The target is an alphaproteobacterial protein annotated as a LuxR family transcriptional regulator. The site in question is built mostly from loops, which present a mix of aromatic, polar and charged side chains.

Target sequence: MIIDSHCHLNMKDFNGDLTNIISNAKRNSIGGMLTISTKIDEFKSISNIAKNNENIWYSLGIHPHNVDQSINDIENVVEKYSEDKKFIGIGETGLDYFYKNTNKNLQIQSFIKHIQLSRDTNLPIIVHTREADKDTIRILKNEYNKKPFKGLIHCFTATQELANEVLKLGFFISISGIITFKNAEPLRKVVKSIPKERLLIETDAPYLSPVPLRGKRNEPANVIHTANYLASLLNIPQNDLYEQTTRNFFNLFSKAEFIK

The binder is a nanobody, and it starts as: QWQLVESGGGLVQAGGSLRLSCTASGFTFSFRTMGWYRQTAGNEREWVAFINSRGLTKYADSVKGRFTISRDNAKNTVYLQMNSLKPEDTAVYYCATLDIYGGADDVEVTYWGQGTPVTVSS

Co-folded model of the target and the binder:
């Protein structure tokens, strides 16, 4: 059994096809999926997808690309979902300094608010970082020192330094299909250094299809290609990787209940 | 089949402008990151500009303030508006669909267009 720890099942890329996508994942040993919100107006649709499907869970958060003044309402909106057993994580949140016109100050405010939500809800934080490793490390360390919280770095493409620092905080690190990409040798080197007990796997569907499916719409079923590549990279049996990453998922997302 | 077809290249005087177009087919354009690259003789292709599925953009330092990348998802088309052209902008310009997994050099290009030549005369 494999868990896809990060996908976007509510994206319009799946309109008219979502039932088939979920069915196909289950037929291909994907026993569960965590579907991730990126802004407040997605919360209802993503929670409905999880409600209607066994072993699909969801997270609530505002992606750094989507930060705006609605961060002032995030606590009140999230509270409406607090009783839902399928609401298991805070995110996607974090920092992305790669693109022009980013509002770094607002991203930092939002990231800190999501860390506070993670503490208050006792749910793991799901962190995005791109070209922002120094600030990501600084904020995570400062906030952890105030009061510990659990979390992960999603779709890891960051430096050895970021990996080392978040592992010291007990964080998990999630590996996407990027690990299979031709030019990802520097990433593969860092990933080899990460303890297997801290690894998760994900698709980030509909994005980032692994080899051999590059260029096609990604879907949760494709996480098997990432898992098999990772097992080979770490020189461990495929089934051992499947079991380890599944255990890691439920260790981090302790609120999640698997239904046999 | 995937296709990327560039157009709009040509000969232009220094200080002039050109608008390149790239029309895509055979894949779901709306969620792909698109980019423009250029290549001078004897050199490797270098990135010029990127645009992600949400319309966020990134530019190489050599073209900032002069070039603008944009997209029209309804037409499956990405554009490069090139203003204040210099002789050193002379190159073959390529459209690409790609994934960026780190900084601007951490890129996996999935498919290249055929290229459109641009010559800027002094």
């Amino acid at each position: 059994m494999i868990i896809d720890s990060h996908c976007h099942l509510n994206m319009k890329d799946f309109n008219g096809d979502l039932t088939n996508i979920i069915s196909n994942a289950k037929r291909n040993s994907i026993g569960g999926m965590l579907t991730i919100s990126t802004k407040i107006d997605e919360f209802k649709s993503i929670s409905n997808i999880a409600k209607n499907n066994e072993n699909i869970w969801y997270s609530l958060g505002i992606h750094p690309h989507n930060v705006d003044q609605s961060i002032n309402d995030i606590e009140n909106v999230v509270e409406k979902y607090s009783e839902d057993k399928k609401f298991i994580g805070i995110g996607e949140t974090g920092l992305d300094y790669f693109y022009k016109n980013t509002n770094k100050n607002l991203q930092i405010q939002s990231f800190i608010k999501h860390i506070q939500l993670s503490r208050d809800t006792n749910l793991p934080i799901i962190v995005h970082t791109r070209e922002a490793d120094k600030d990501t490390i600084r904020i995570l360390k400062n906030e952890y020192n105030k009061k510990p919280f659990k979390g992960l770095i999603h779709c890891f493409t960051a430096t050895q330094e970021l990996a080392n620092e978040v592992l010291k905080l007990g964080f998990f690190i999630s590996i996407s299909g990027i690990i299979t990409f031709k030019n990802a040798e520097p990433l593969r080197k860092v990933v080899k250094s990460i303890p297997k007990e801290r690894l998760l796997i994900e698709t980030d569907a509909p994005y980032l299809s692994p080899v051999p499916l590059r260029g096609k719409r990604n879907e949760p079923a494709n996480v098997i290609h990432t898992a098999n590549y990772l097992a080979s990279l770490l020189n461990i049996p495929q089934n051992d990787l499947y079991e380890q990453t599944t255990r890691n998922f439920f260790n981090l997302f302790s609120k999640a209940e698997f239904i046999k | 089949q995937w296709q990327l077809v560039e157009s709009g290249g040509g000969l232009v005087q220094a200080g002039g402008s050109l608008r390149l177009s790239c029309t895509a087919s055979g894949f779901t354009f709306s969620f792909r990151t698109m980019g423009w690259y250029r290549q001078t003789a004897g050199n490797e292709r270098e990135w010029v500009a990127f645009i992600n599925s949400r319309g966020l953009t990134k530019y190489a330092d050599s073209v900032k303030g002069r070039f603008t990348i944009s997209r029209d998802n309804a037409k499956n088309t990405v554009y490069l508006q090139m203003n204040s052209l210099k002789p050193e902008d002379t190159a073959v310009y390529y459209c690409a669909t790609l994934d960026i997994y780190g900084g601007a050099d951490d890129v996996e290009v999935t498919y290249w267009g055929q290229g459109t030549p641009v010559t800027v005369s002094s």

Both the structures and the outcomes here are computed, and none has been checked by experiment. Residues are numbered sequentially along each chain, without an antibody scheme. Every swap is in the binder, and each mutant is made from the running best, initially the starting design.

In CDR3, I100 rests on target F98, while Y101 lies against target I178, F181, N183 and A184 and hydrogen-bonds to the N183 backbone. Is I100A/Y101F expected to bind more poorly than the running best?

Prediction: Yes, binding is weaker. A100 and F101 keep the packing partners, but position 101 loses its hydrogen bonds to target N183 and T157. That loss or the smaller alanine may be responsible, despite new backbone bonds elsewhere in CDR3.

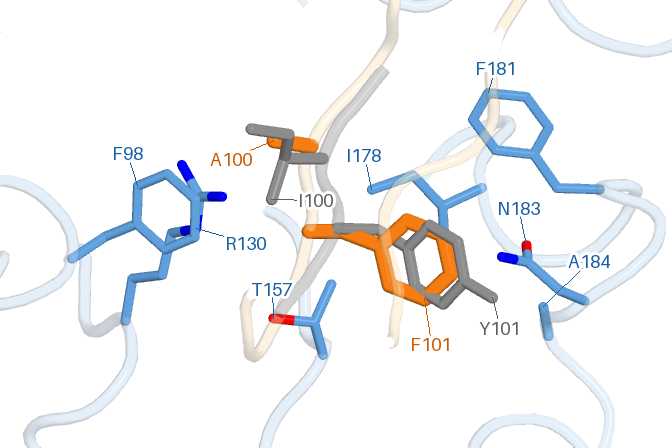
I100A/Y101F near target F98, F181 and N183, with old side chains in gray, new ones in orange and target residues in blue. Dashes in these pictures mark polar contacts in a single prediction; only those that persist from model to model count as bonds in the text.

L56 in CDR2 sits against target H65 and Y99. Does L56N enhance modelled binding?

Prediction: No, binding is about the same, and leucine stays. Asparagine keeps both neighbours and adds a hydrogen bond to target H65, which may only repay the cost of taking an amide out of water.

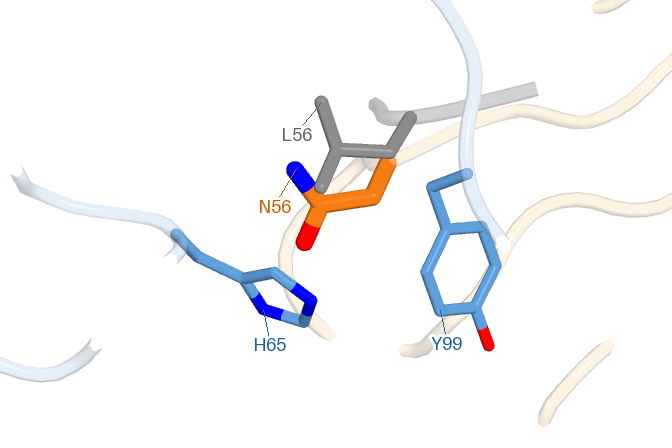
L56N beside target H65 and Y99.

T33 in CDR1 only grazes target Y99. Should T33K be avoided?

Prediction: Yes, binding drops. The lysine lands near target R130, and the two positive charges probably repel.

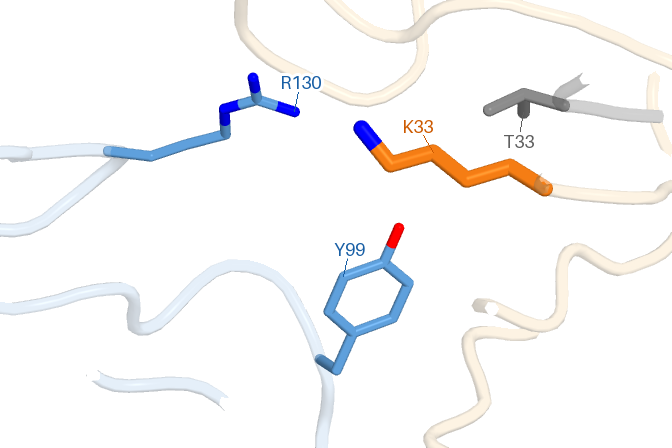
T33K with target Y99 and R130.

D99 in CDR3 touches target F181 and L208 and forms a salt bridge with target R214. How should D99W rank against the running best?

Prediction: Below it. Tryptophan lies against target Y207 and L208, but the salt bridge is gone, as is the backbone bond from binder Y101 to target T157. The new packing apparently cannot replace those polar links.

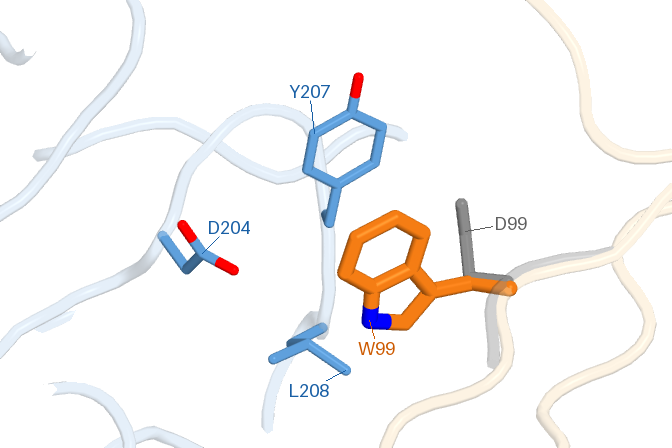
D99W near target D204, Y207 and L208, with the old binder laid onto the new pose.

Binder L56 contacts target H65 and Y99, and G102 in CDR3 brushes target F98, R130 and E131. Is L56F/G102E expected to bind more poorly than the running best?

Prediction: Yes, far more poorly. The binder cannot be placed reliably, so there are no contacts to explain why, and neither swap can be singled out.

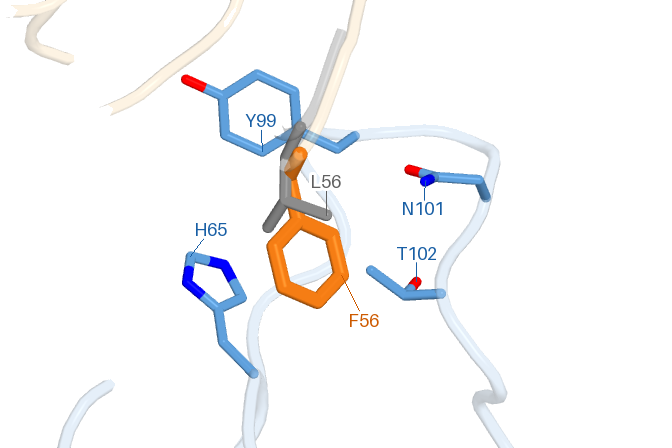
L56F with target H65, Y99, N101 and T102.

F50 in CDR2 leans on target F98. Does F50M enhance modelled binding?

Prediction: No, it reduces binding sharply. Flexible methionine may be a poor substitute for a ring-to-ring contact, but with no trustworthy structure for this mutant, that remains a guess.

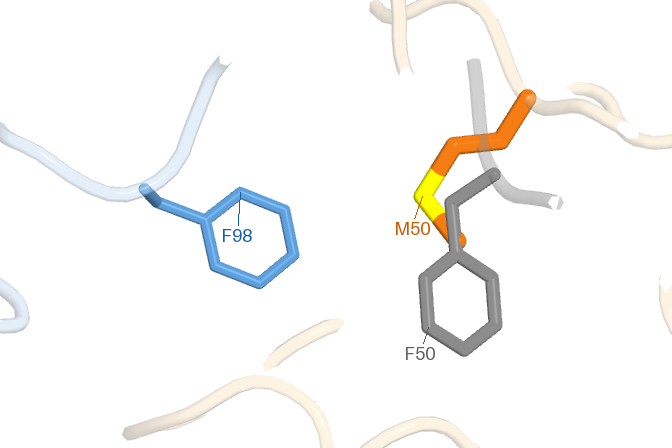
F50M beside target F98.

Binder Y101 lies on the patch formed by target I178, F181, N183 and A184, with its backbone bonded to target T157. Should Y101W be avoided?

Prediction: No, it boosts binding, and this mutant becomes the running best. Tryptophan keeps that patch and backbone bond and now also presses against target T157. The hydrogen bond to the target N183 backbone disappears, which suggests that the larger ring's coverage is worth more.

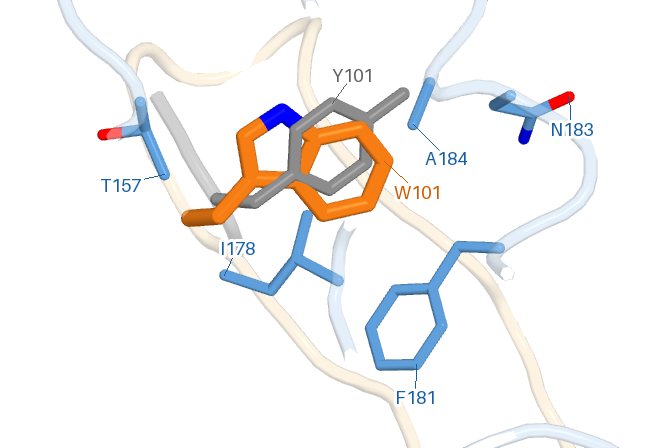
Y101W among target T157, I178, F181, N183 and A184.

In this new design, binder D99 touches target L208 and still pairs with target R214. How should D99Q rank against the running best?

Prediction: Below it. Glutamine keeps both partners, but a neutral hydrogen bond replaces the salt bridge. Taken with D99W, this points to the negative charge as what matters here.

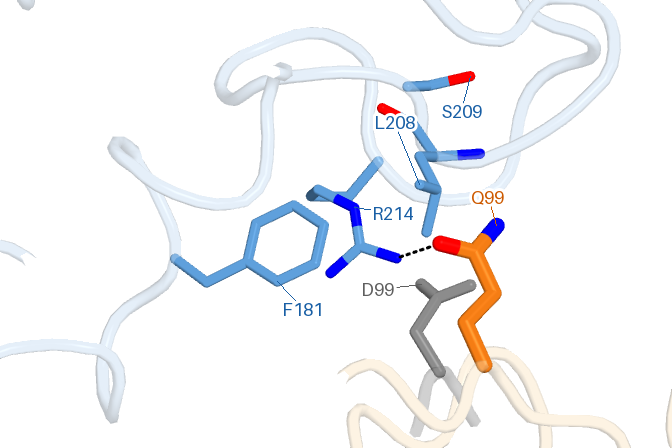
D99Q with target F181, L208 and R214.

F31 in CDR1 rests against target D13 and Y207, while A104 in CDR3 makes only glancing contact with target F98. Is F31A/A104W expected to bind more poorly than the running best?

Prediction: Yes, by a wide margin. The modelled arrangement is too uncertain to yield contacts. Lost packing at binder position 31 and added bulk at 104 are both plausible causes.

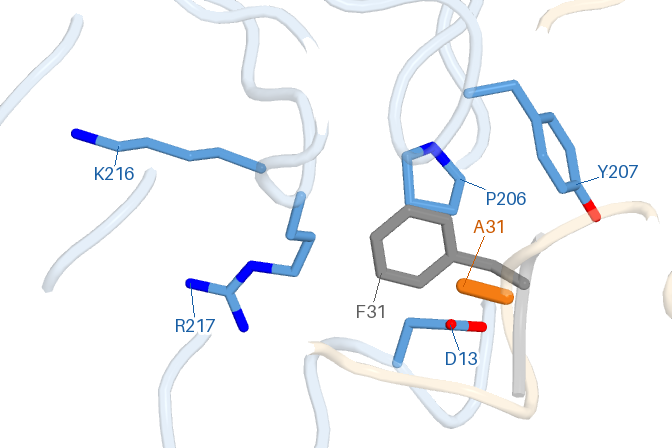
F31A near target D13, P206 and Y207, with the mutant laid onto the earlier design's pose.

Binder F31 therefore still sits against target D13 and Y207. Does F31I enhance modelled binding?

Prediction: Yes, it enhances binding and is carried forward with Y101W. Isoleucine keeps both contacts and adds target P206 and R217, while binder S30 gains a hydrogen bond to target D13. A compact, branched side chain seems to fit this spot better than a flat ring.

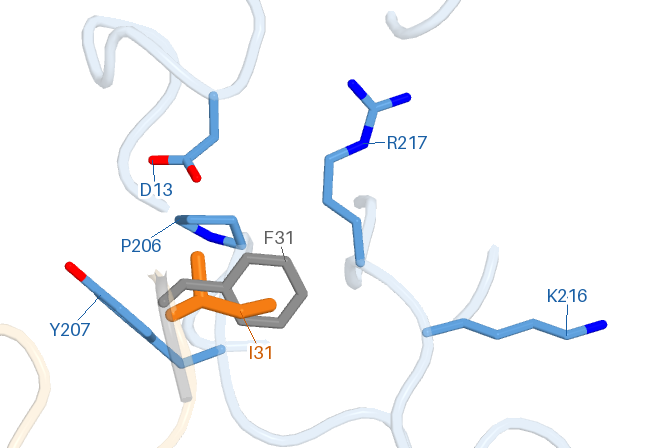
F31I among target D13, P206, Y207 and R217.

In CDR3, the G103 backbone hydrogen-bonds to target E131, and T110 hydrogen-bonds to target R214. Should G103V/T110Q be avoided?

Prediction: Yes, binding drops. Each new residue still touches its partner but loses the hydrogen bond, and contacts gained elsewhere do not make up the difference. Valine may restrict a backbone shape that glycine allows, though the two swaps cannot be separated.

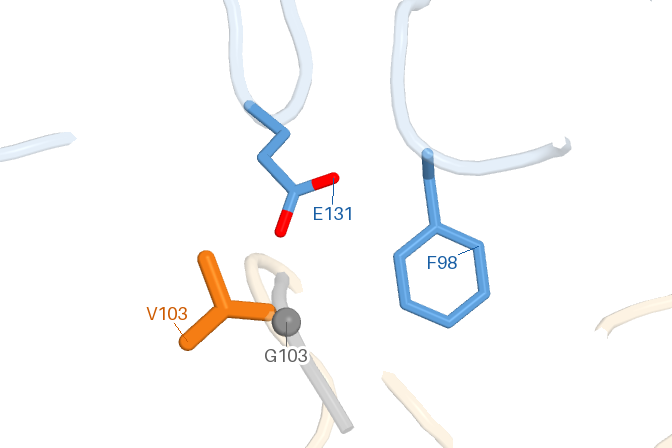
G103V beside target F98 and E131.

Binder W101 covers target T157, I178, F181, N183 and A184. How should W101Y rank against the running best?

Prediction: Below it. Tyrosine recovers its hydrogen bond to the target N183 backbone, but its packing shrinks to target I178 and F181. Once again, broad coverage appears to outweigh that bond.

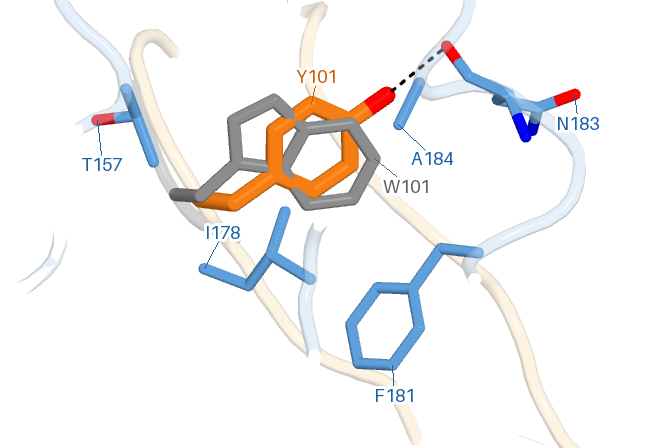
W101Y with target T157, I178, F181, N183 and A184.

R54 in CDR2 only skims target T38, H63 and H65, while binder T110 hydrogen-bonds to target R214. Is R54E/T110I expected to bind more poorly than the running best?

Prediction: No, it binds more strongly, and both swaps are kept. E54 hydrogen-bonds to target H65, and I110 settles against target R214 and G215. Binder R32 also no longer sits close to the like-charged target R214. Any of these changes could help, and the gain comes even though binder F50 loses its contact with target F98.

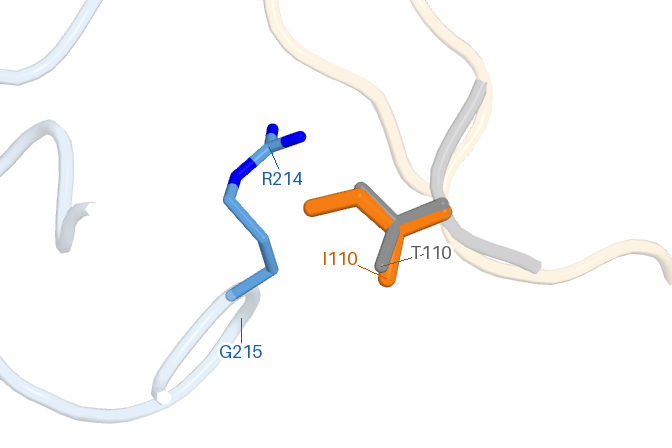
T110I beside target R214 and G215.

Binder L56 still lies against target H65 and Y99, and binder G102 just reaches target F98, R130 and E131. Does L56H/G102W enhance modelled binding?

Prediction: No, it reduces binding greatly. H56 keeps the same neighbours, and W102 spreads across target R130, E131, D133, T157 and A158. However, hydrogen bonds from binder G103 to target E131 and from binder E108 to the target N183 backbone are lost. The bulky ring may push CDR3 out of place, although the histidine could also contribute.

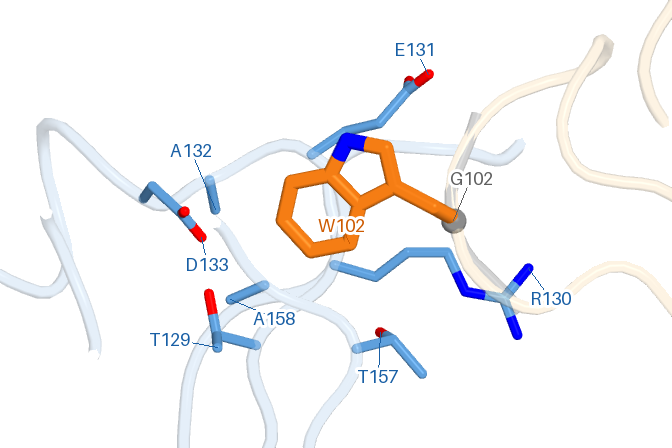
G102W among target R130, E131, D133, T157 and A158.

The best design overall carries F31I/R54E/Y101W/T110I. Its interface is modelled with confidence, and it is predicted to bind far better than the start.

Final sequence: QWQLVESGGGLVQAGGSLRLSCTASGFTFSIRTMGWYRQTAGNEREWVAFINSEGLTKYADSVKGRFTISRDNAKNTVYLQMNSLKPEDTAVYYCATLDIWGGADDVEVIYWGQGTPVTVSS

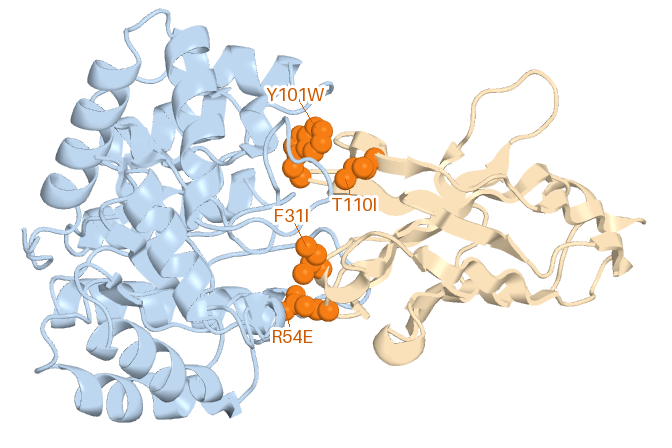
The whole final complex, with the target in pale blue, the binder in pale orange and the side chains that differ from the start as orange spheres.

So what does this target want from a binder? In CDR3, the predictions favor a large aromatic at position 101, where tryptophan covers the patch around target I178 and F181. They also favor an acid at binder position 99, which joins binder E108 in pairing with target R214. In CDR1, they prefer isoleucine to phenylalanine at 31, against target P206 and Y207. Binder E54 and I110 help as a pair, with their separate shares unknown.

CDR2 holds the target stretch from F98 to K100. Within CDR2, position 56 accepts leucine or asparagine, while F50 is safer kept, even though the final contacts do not show why. The predictions argue against a positive charge at binder position 33, near target R130, and against removing the charge at binder position 99. More tentatively, they favor leaving binder G102 and G103 as glycines: every mutant that replaces one fares worse, though each also carries a second swap.